Substitutions in a nanobody designed against ribosomal protein uS17

The target was uS17, a protein of the small ribosomal subunit. The site lay mainly on its strands, with adjoining loop residues that included the C-terminal tail.

Target sequence: MEARNLRKTRTGVVTSNKMEKTITVAVERKVKHPIYGKFVKKTTKFHAHDDKNECSIGDIVKIMETRPLSKTKRWRLVEVVEKVK

Starting nanobody: DVQLVESGGGLVQPGGSLRLSCAASGDIGIILGMGWYRQAPGKQRELVATINYLGYTRYADSVKGRFTISRDNAKNTVYLQMNSLRPEDTAVYYCNALEVNDDNRTTRYWGQGTLVTVSS

Modelled complex:
């Protein structure tokens, strides 16, 4: 059986933890500008499941793609890379 | 790879001020956060201050109210303004950066350190 690592991961900063077991993570990435060819930075926000409510706003976290947990929650917390507190 | 270049260390009298700078250069992905740690002789390296790319900061209790971390995101540069310096602030200060690359791997980089001596 082949090992699967096809689920996407993202790393970013927690911007909200107001909802129970849910964090919002801002992820910044470099993307190539379609016209000028230069790299620019874009930020996307993701909703992720934090089953233990362990994240604080400002934490640097890794999230992984999962089955949809709600209409907007398609990610789960995998690792807290750096705590702000 | 990312290179960190530190500057601003030196000798200063108690009560004085110094401003440290650290610039990241090289093949940089996304800098998630940067900061300063310090190590005095015979002591373990300790966190001084960190700031992430959204501006959230953390300070060691021993420096709160005296030190201010800031960053220039466009330059991938972090600054540490150190005011009201005390002899116990004497240490080698290390810049640190946390980078995520295109592979979604995180790597932590360290500078070589800059000496801060607070003495009469």
């Amino acid at each position: 059986m082949e090992a699967r690592n096809l689920r996407k991961t993202r790393t970013g900063v927690v911007t909200s933890n107001k909802m129970e077991k849910t964090i919002t993570v801002a992820v910044e990435r470099k993307v190539k500008h379609p016209i000028y060819g230069k790299f620019v930075k874009k930020t996307t926000k993701f909703h992720a499941h934090d089953d233990k409510n362990e994240c604080s706003i400002g934490d640097i976290v890794k999230i992984m793609e999962t089955r949809p947990l709600s209409k907007t929650k398609r990610w789960r917390l995998v690792e807290v890379v750096e705590k702000v507190k | 790879d990312v290179q960190l270049v530190e500057s601003g260390g030196g000798l200063v009298q108690p009560g004085g001020s110094l401003r440290l700078s650290c610039a990241a250069s090289g093949d940089i992905g996304i800098i998630l956060g940067m900061g300063w740690y310090r190590q005095a002789p015979g002591k373990q390296r300790e966190l001084v201050a960190t700031i992430n790319y959204l501006g959230y900061t953390r300070y060691a209790d021993s420096v709160k109210g005296r030190f201010t971390i800031s960053r220039d995101n466009a330059k991938n540069t972090v600054y540490l303004q150190m005011n009201s310096l005390r002899p116990e602030d004497t240490a080698v200060y290390y810049c640190n950066a946390l980078e995520v690359n295109d592979d979604n791997r995180t790597t932590r980089y360290w500078g070589q350190g800059t000496l801060v001596t607070v003495s009469s």

Numbering is sequential along each chain rather than by an antibody scheme. All structures and effects were computed, and none was measured experimentally. Each step altered the incumbent, the best design up to that point, and was compared with it. Substituted positions always belong to the binder.

Step 1. The substitution was I to L at position 28 in CDR1, where the backbone hydrogen-bonded to target K30. Binding was predicted to be essentially unchanged, and the incumbent stayed. L28 kept the bond, which probably depended little on the side chain.

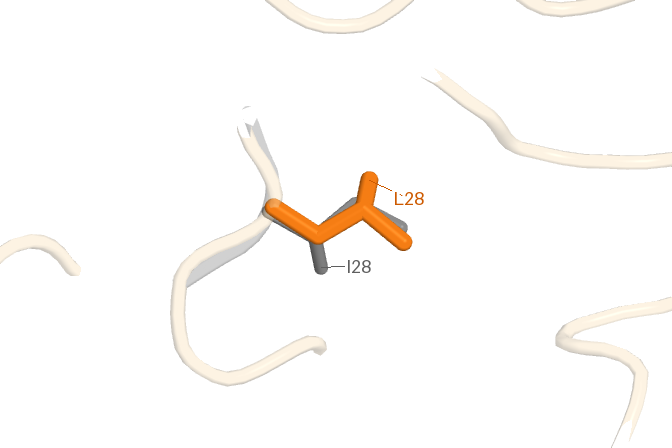
I to L at position 28, with no target residue close enough to draw; close-ups show old side chains gray, new ones orange and target residues blue. These views use one predicted model apiece and draw its polar contacts as dashes; the text goes by what most predictions agree on, which may be fewer bonds.

Step 2. G to R at position 33 replaced a CDR1 residue that only grazed target I60. This was predicted to improve binding and was carried forward. R33 packed against target I60 and E82 and formed a salt bridge with E82, while binder R108 gained a hydrogen bond to the target V81 backbone. Arginine's reach and positive charge probably suited this hydrophobic patch beside an acid.

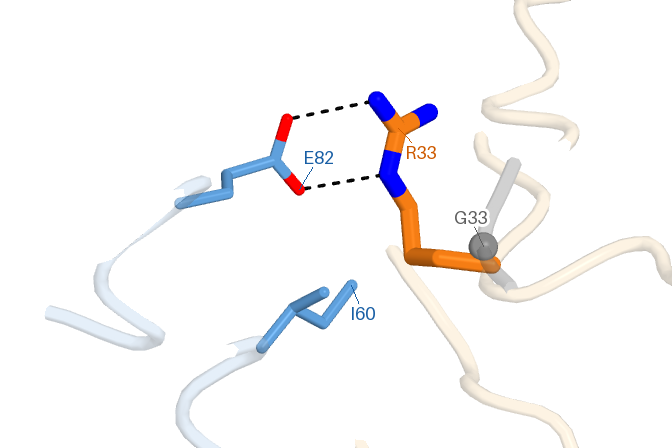
G to R at position 33, with target I60 and E82.

Step 3. N to I at position 52 altered a CDR2 residue resting on target V13. The variant was expected to be a weaker binder and was dropped. I52 touched target V13 and G58, but binder L32, R33 and Y53 each lost contact elsewhere, suggesting that it unsettled its neighbours.

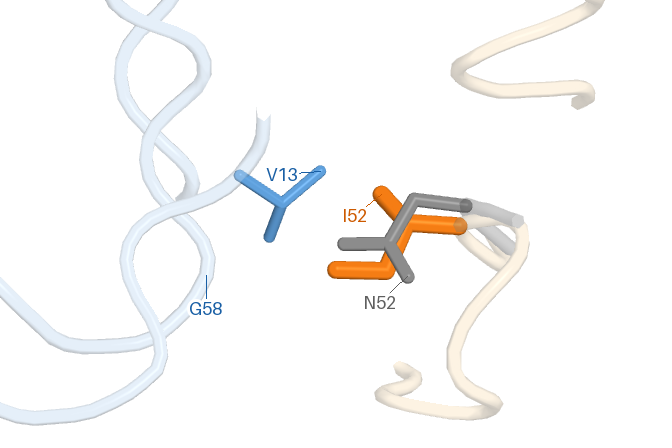
N to I at position 52, with target V13 and G58.

Step 4. The substitutions were G to L at position 29, I to M at 30, Y to R at 56 and L to V at 98. On the target, G29 had brushed K30, I30 had packed on E28 and R29, Y56 on V13, I57 and G58, and L98 on I60. The set was predicted to impair binding severely and was discarded. No reliable complex emerged, leaving the cause unresolved.

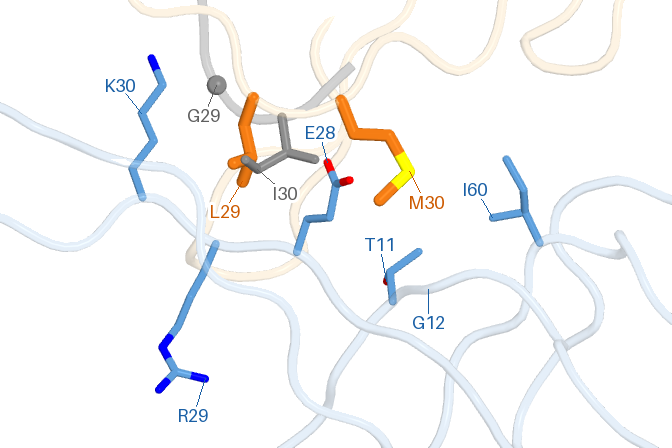
I to M at position 30 and G to L at 29, with target E28, R29 and K30.

Step 5. I to W at position 30, R to Y at 33, N to Y at 52 and N to M at 104 came together. The old residues had contacted, respectively, target E28 and R29; I60 and E82; V13; and T9, R10 and T11. The combination was expected to hurt and was not kept. The binder shifted, with W30 against target G12, V13, V27 and E28, and Y52 hydrogen-bonded to E82. Y33 lacked the salt bridge and M104 the hydrogen bonds to target T9 and T11, losses that may have outweighed the gains.

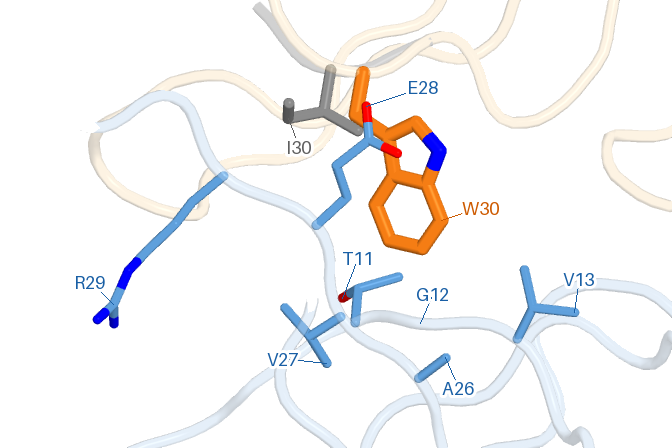
I to W at position 30, with target G12, V13, V27 and E28.

Step 6. This step made N to S at position 52, Y to G at 56, R to K at 58 and N to P at 104. N52 and Y56 had lain on the target's V13 patch, R58 on its V84 and K85, and N104 along its T9 to T11. A much weaker binder was expected, and the incumbent stood. The binding mode was uncertain; losing both an aromatic ring and a hydrogen-bonding side chain may have contributed.

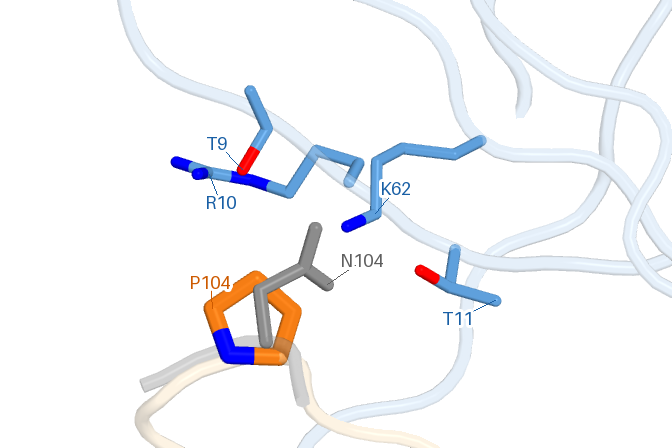
N to P at position 104, with target T9, R10 and T11.

Step 7. The changes were I to L at position 31, Y to F at 56, N to D at 104 and T to L at 106. I31 had no persistent contact, Y56 covered target V13, I57 and G58, N104 hydrogen-bonded to T9 and T11, and T106 skimmed T11 and V81. Together they were predicted to improve binding, giving a new incumbent. F56 and D104 preserved their predecessors' contacts, L31 stayed unengaged, and L106 packed on target V81, although binder R108 lost its bond there. Added hydrophobic contact and an acid beside target R10 were plausible reasons, but neither was isolated.

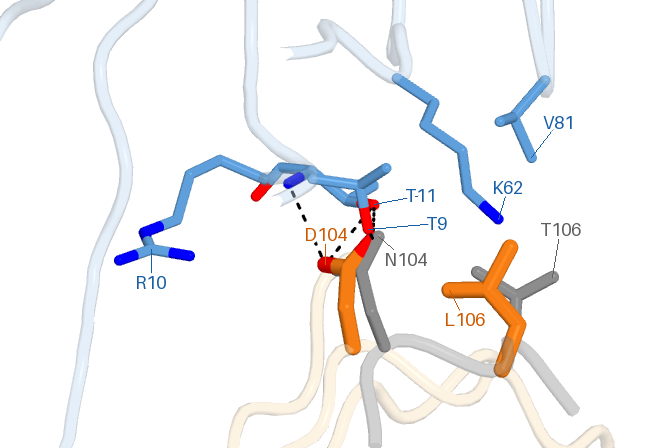
N to D at position 104 and T to L at 106, with target T9, R10, T11 and V81.

Step 8. I to N at position 30, Y to V at 53, F to E at 56 and R to T at 58 were combined. I30 had lain against target E28, R29 and K41, Y53 against V13 and E28 with hydrogen bonds to the A26 and E28 backbone, and F56 against V13, I57 and G58; R58 was marginally near K83 and V84. The set was expected to hurt greatly and was rejected. No dependable placement was found, perhaps because polar groups replaced hydrophobic packing at 30 and 56.

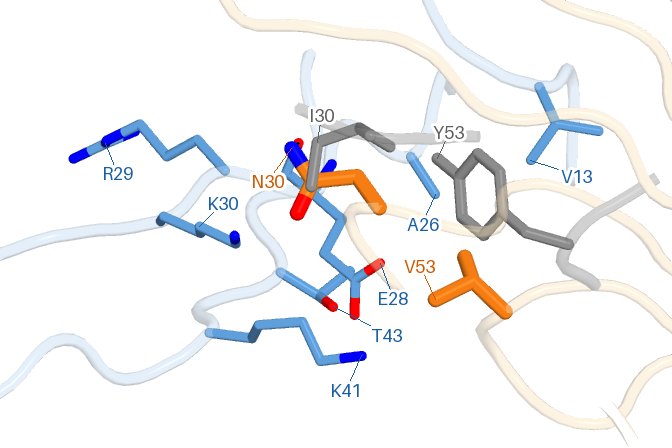
I to N at position 30 and Y to V at 53, with target V13, E28, R29 and K41.

Step 9. The substitutions were Y to I at position 53, T to M at 57 and N to D at 101. Y53 had packed on target V13 and E28 and bonded to the nearby backbone, T57 had grazed V84, and N101 had no lasting partner. The variant was expected to be a stronger binder and became the incumbent. I53 retained only packing on target E28, while M57 and D101 remained peripheral. The contacts did not explain the gain.

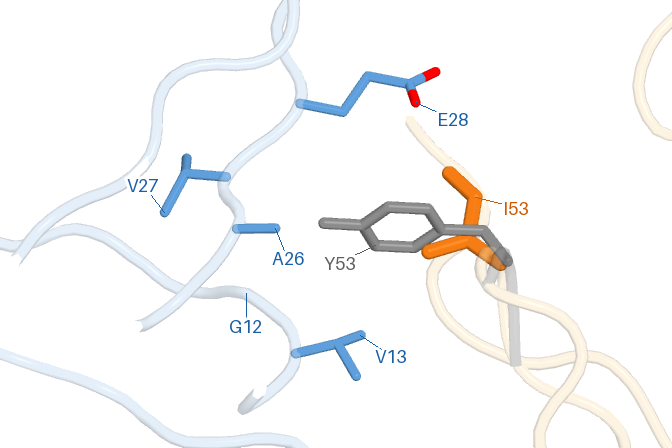
Y to I at position 53, with target V13, A26 and E28.

Step 10. G to F at position 29, N to V at 52, D to Q at 102 and D to Y at 104 were applied. G29 and D102 had lightly touched the target around K30, N52 had hydrogen-bonded to its G58 backbone, and D104 to its T9 and T11. These were predicted to impair binding sharply and were abandoned. F29 packed on target K30, V52 on I60 and Y104 on R10 and V27, while Q102 was unengaged. Y104 bonded to target R10 and through its backbone to T11, but the bonds to T9 and G58 disappeared, which may have been costly.

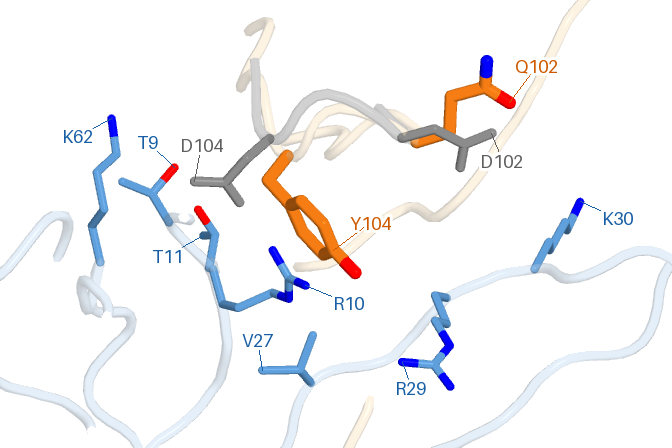
D to Y at position 104 and D to Q at 102, with target T9, R10, T11 and K30.

Step 11. L to N at position 98 changed a CDR3 residue packed against target I60 and E82. Alone, it was expected to hurt substantially, and leucine was retained. N98 hydrogen-bonded to target E82 but left I60, and binder L106 and R58 also lost packing. Leucine's nonpolar bulk apparently mattered more than an extra hydrogen bond.

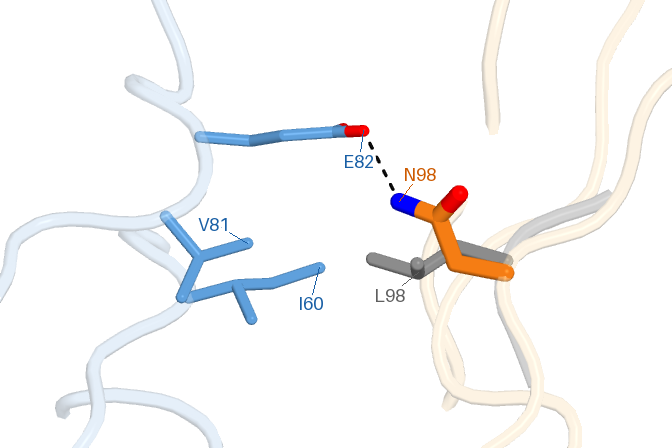
L to N at position 98, with target I60, V81 and E82.

Step 12. The changes were R to Q at position 58, L to H at 98 and R to Y at 108. R58 had rested on target K85, L98 on I60 and E82, and R108 had formed a salt bridge with E82. A far weaker binder was expected, so the incumbent remained. Q58 engaged target V84, H98 hydrogen-bonded to E82, and Y108 merely brushed V81. Losing both the leucine packing and the salt bridge was the likely cost.

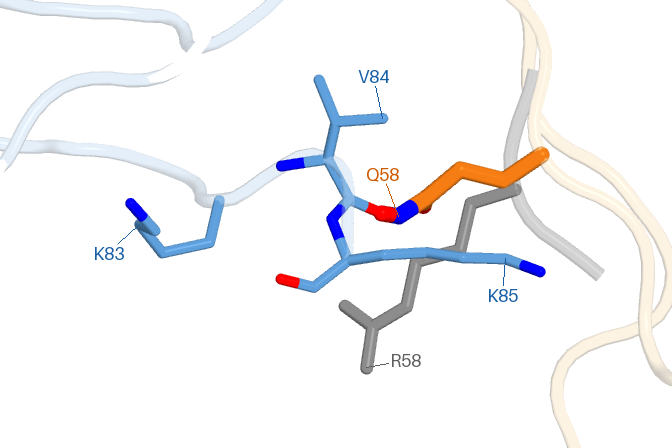
R to Q at position 58, with target K83, V84 and K85.

Step 13. This step joined I to Y at position 30, R to Y at 58, L to N at 98 and D to Y at 104. The originals had contacted, respectively, target E28, R29 and K41; K85; I60 and E82; and T9 to T11. They were predicted to impair binding heavily and were not adopted. The complex could not be modelled with confidence; N98, unfavorable alone, probably contributed.

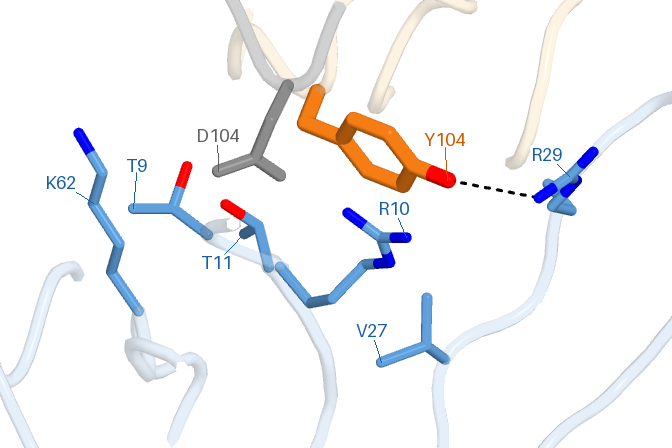
D to Y at position 104, with target T9, R10, T11 and V27.

Step 14. I to P at position 30, N to F at 52, L to R at 54 and D to Y at 104 altered residues that had met the target around E28, G58, V13 and T11, respectively. The result was expected to be a much weaker binder and was set aside. Without a trustworthy arrangement of the chains, no single cause could be identified.

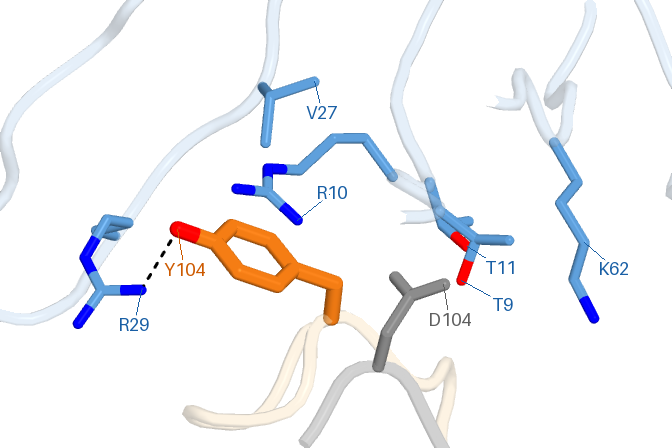
D to Y at position 104, with target T9, R10, T11 and R29.

Step 15. D to E at position 102 lengthened a CDR3 acid that scarcely reached target R29 and K30. It was expected neither to help nor to hurt, and the incumbent was kept. E102 had no stable partner, consistent with a peripheral position.

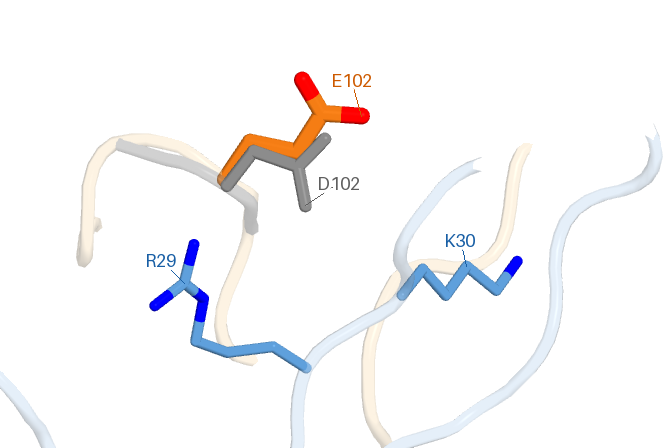
D to E at position 102, with target R29 and K30.

Step 16. The substitutions were R to S at position 33, F to Y at 56, L to I at 106 and R to Y at 108. Both arginines had paired with target E82, F56 had covered I57, G58 and V84, and L106 had covered T11 and V81. The set was predicted to impair binding and was dropped. S33 hydrogen-bonded to target E82, Y56 exchanged V84 for V13, I106 held only V81, and Y108 grazed it. The vanished salt bridges, along with lost packing by binder L98, probably accounted for the decline.

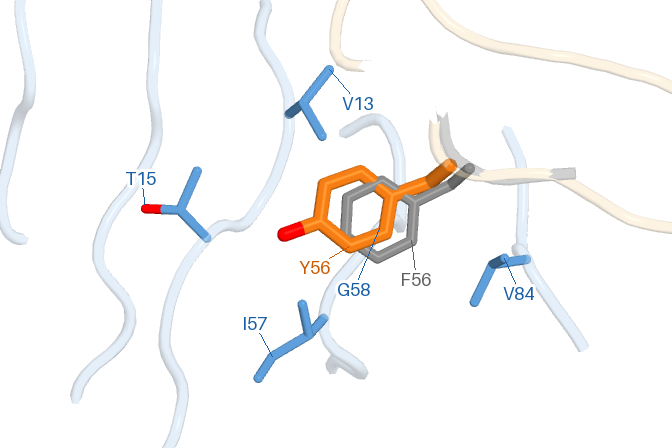
F to Y at position 56, with target V13, I57, G58 and V84.

Step 17. G to N at position 29, L to M at 54, R to N at 58 and L to V at 98 were made together. G29 had skimmed target K30, while L54 had packed on V13, R58 on K85, and L98 on I60 and E82. This was expected to hurt, and the incumbent was unchanged. N29 remained marginal, M54 additionally reached target A26, and N58 packed on V84 and K85 and bonded to the K85 backbone. V98 lost steady contact, suggesting that valine was too short.

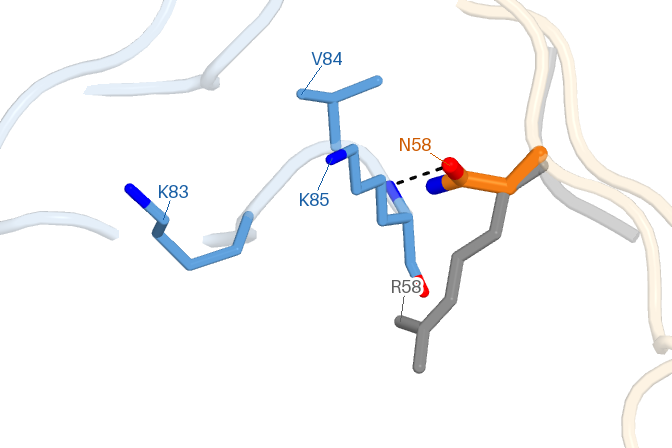
R to N at position 58, with target K83, V84 and K85.

The best design overall came from step 9 and carried the substitutions of steps 2, 7 and 9. Its interface was modelled with confidence, and it was expected to be a much stronger binder than the starting nanobody.

Final sequence: DVQLVESGGGLVQPGGSLRLSCAASGDIGILLRMGWYRQAPGKQRELVATINILGFMRYADSVKGRFTISRDNAKNTVYLQMNSLRPEDTAVYYCNALEVDDDDRLTRYWGQGTLVTVSS

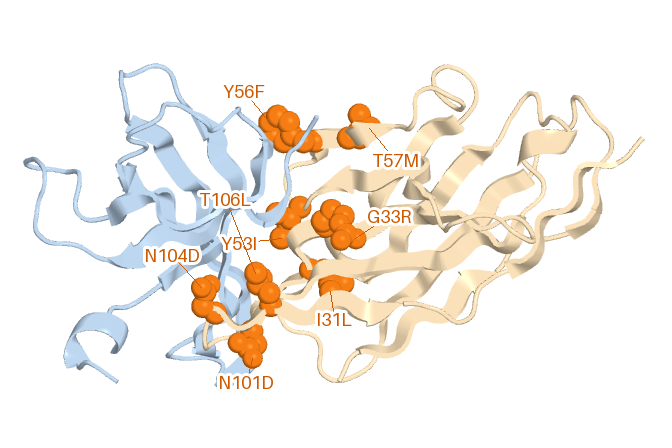
The final complex, with the target pale blue, the binder pale orange and side chains differing from the start as orange spheres.

The predictions favored, most clearly, binder R33 and L98 over target I60 and E82: a long cation for the acid and a leucine for the hydrophobic surface. Single substitutions supported both, as well as keeping N52 rather than isoleucine. With less direct evidence, they favored R108 at target E82, a small hydrogen-bonding D104 along target T9 to T11, and an aromatic residue at 56 over target I57 and G58. Aliphatic binder residues completed the interface: I30 and I53 by target E28, L32 on T11 and I60, L54 on V13, and L106 on T11 and V81. Binder positions 28 and 102 tolerated conservative changes. The predictions argued against polar or shorter residues at 98 and, in combined substitutions only, against removing the arginines facing target E82 or placing bulky residues at 104.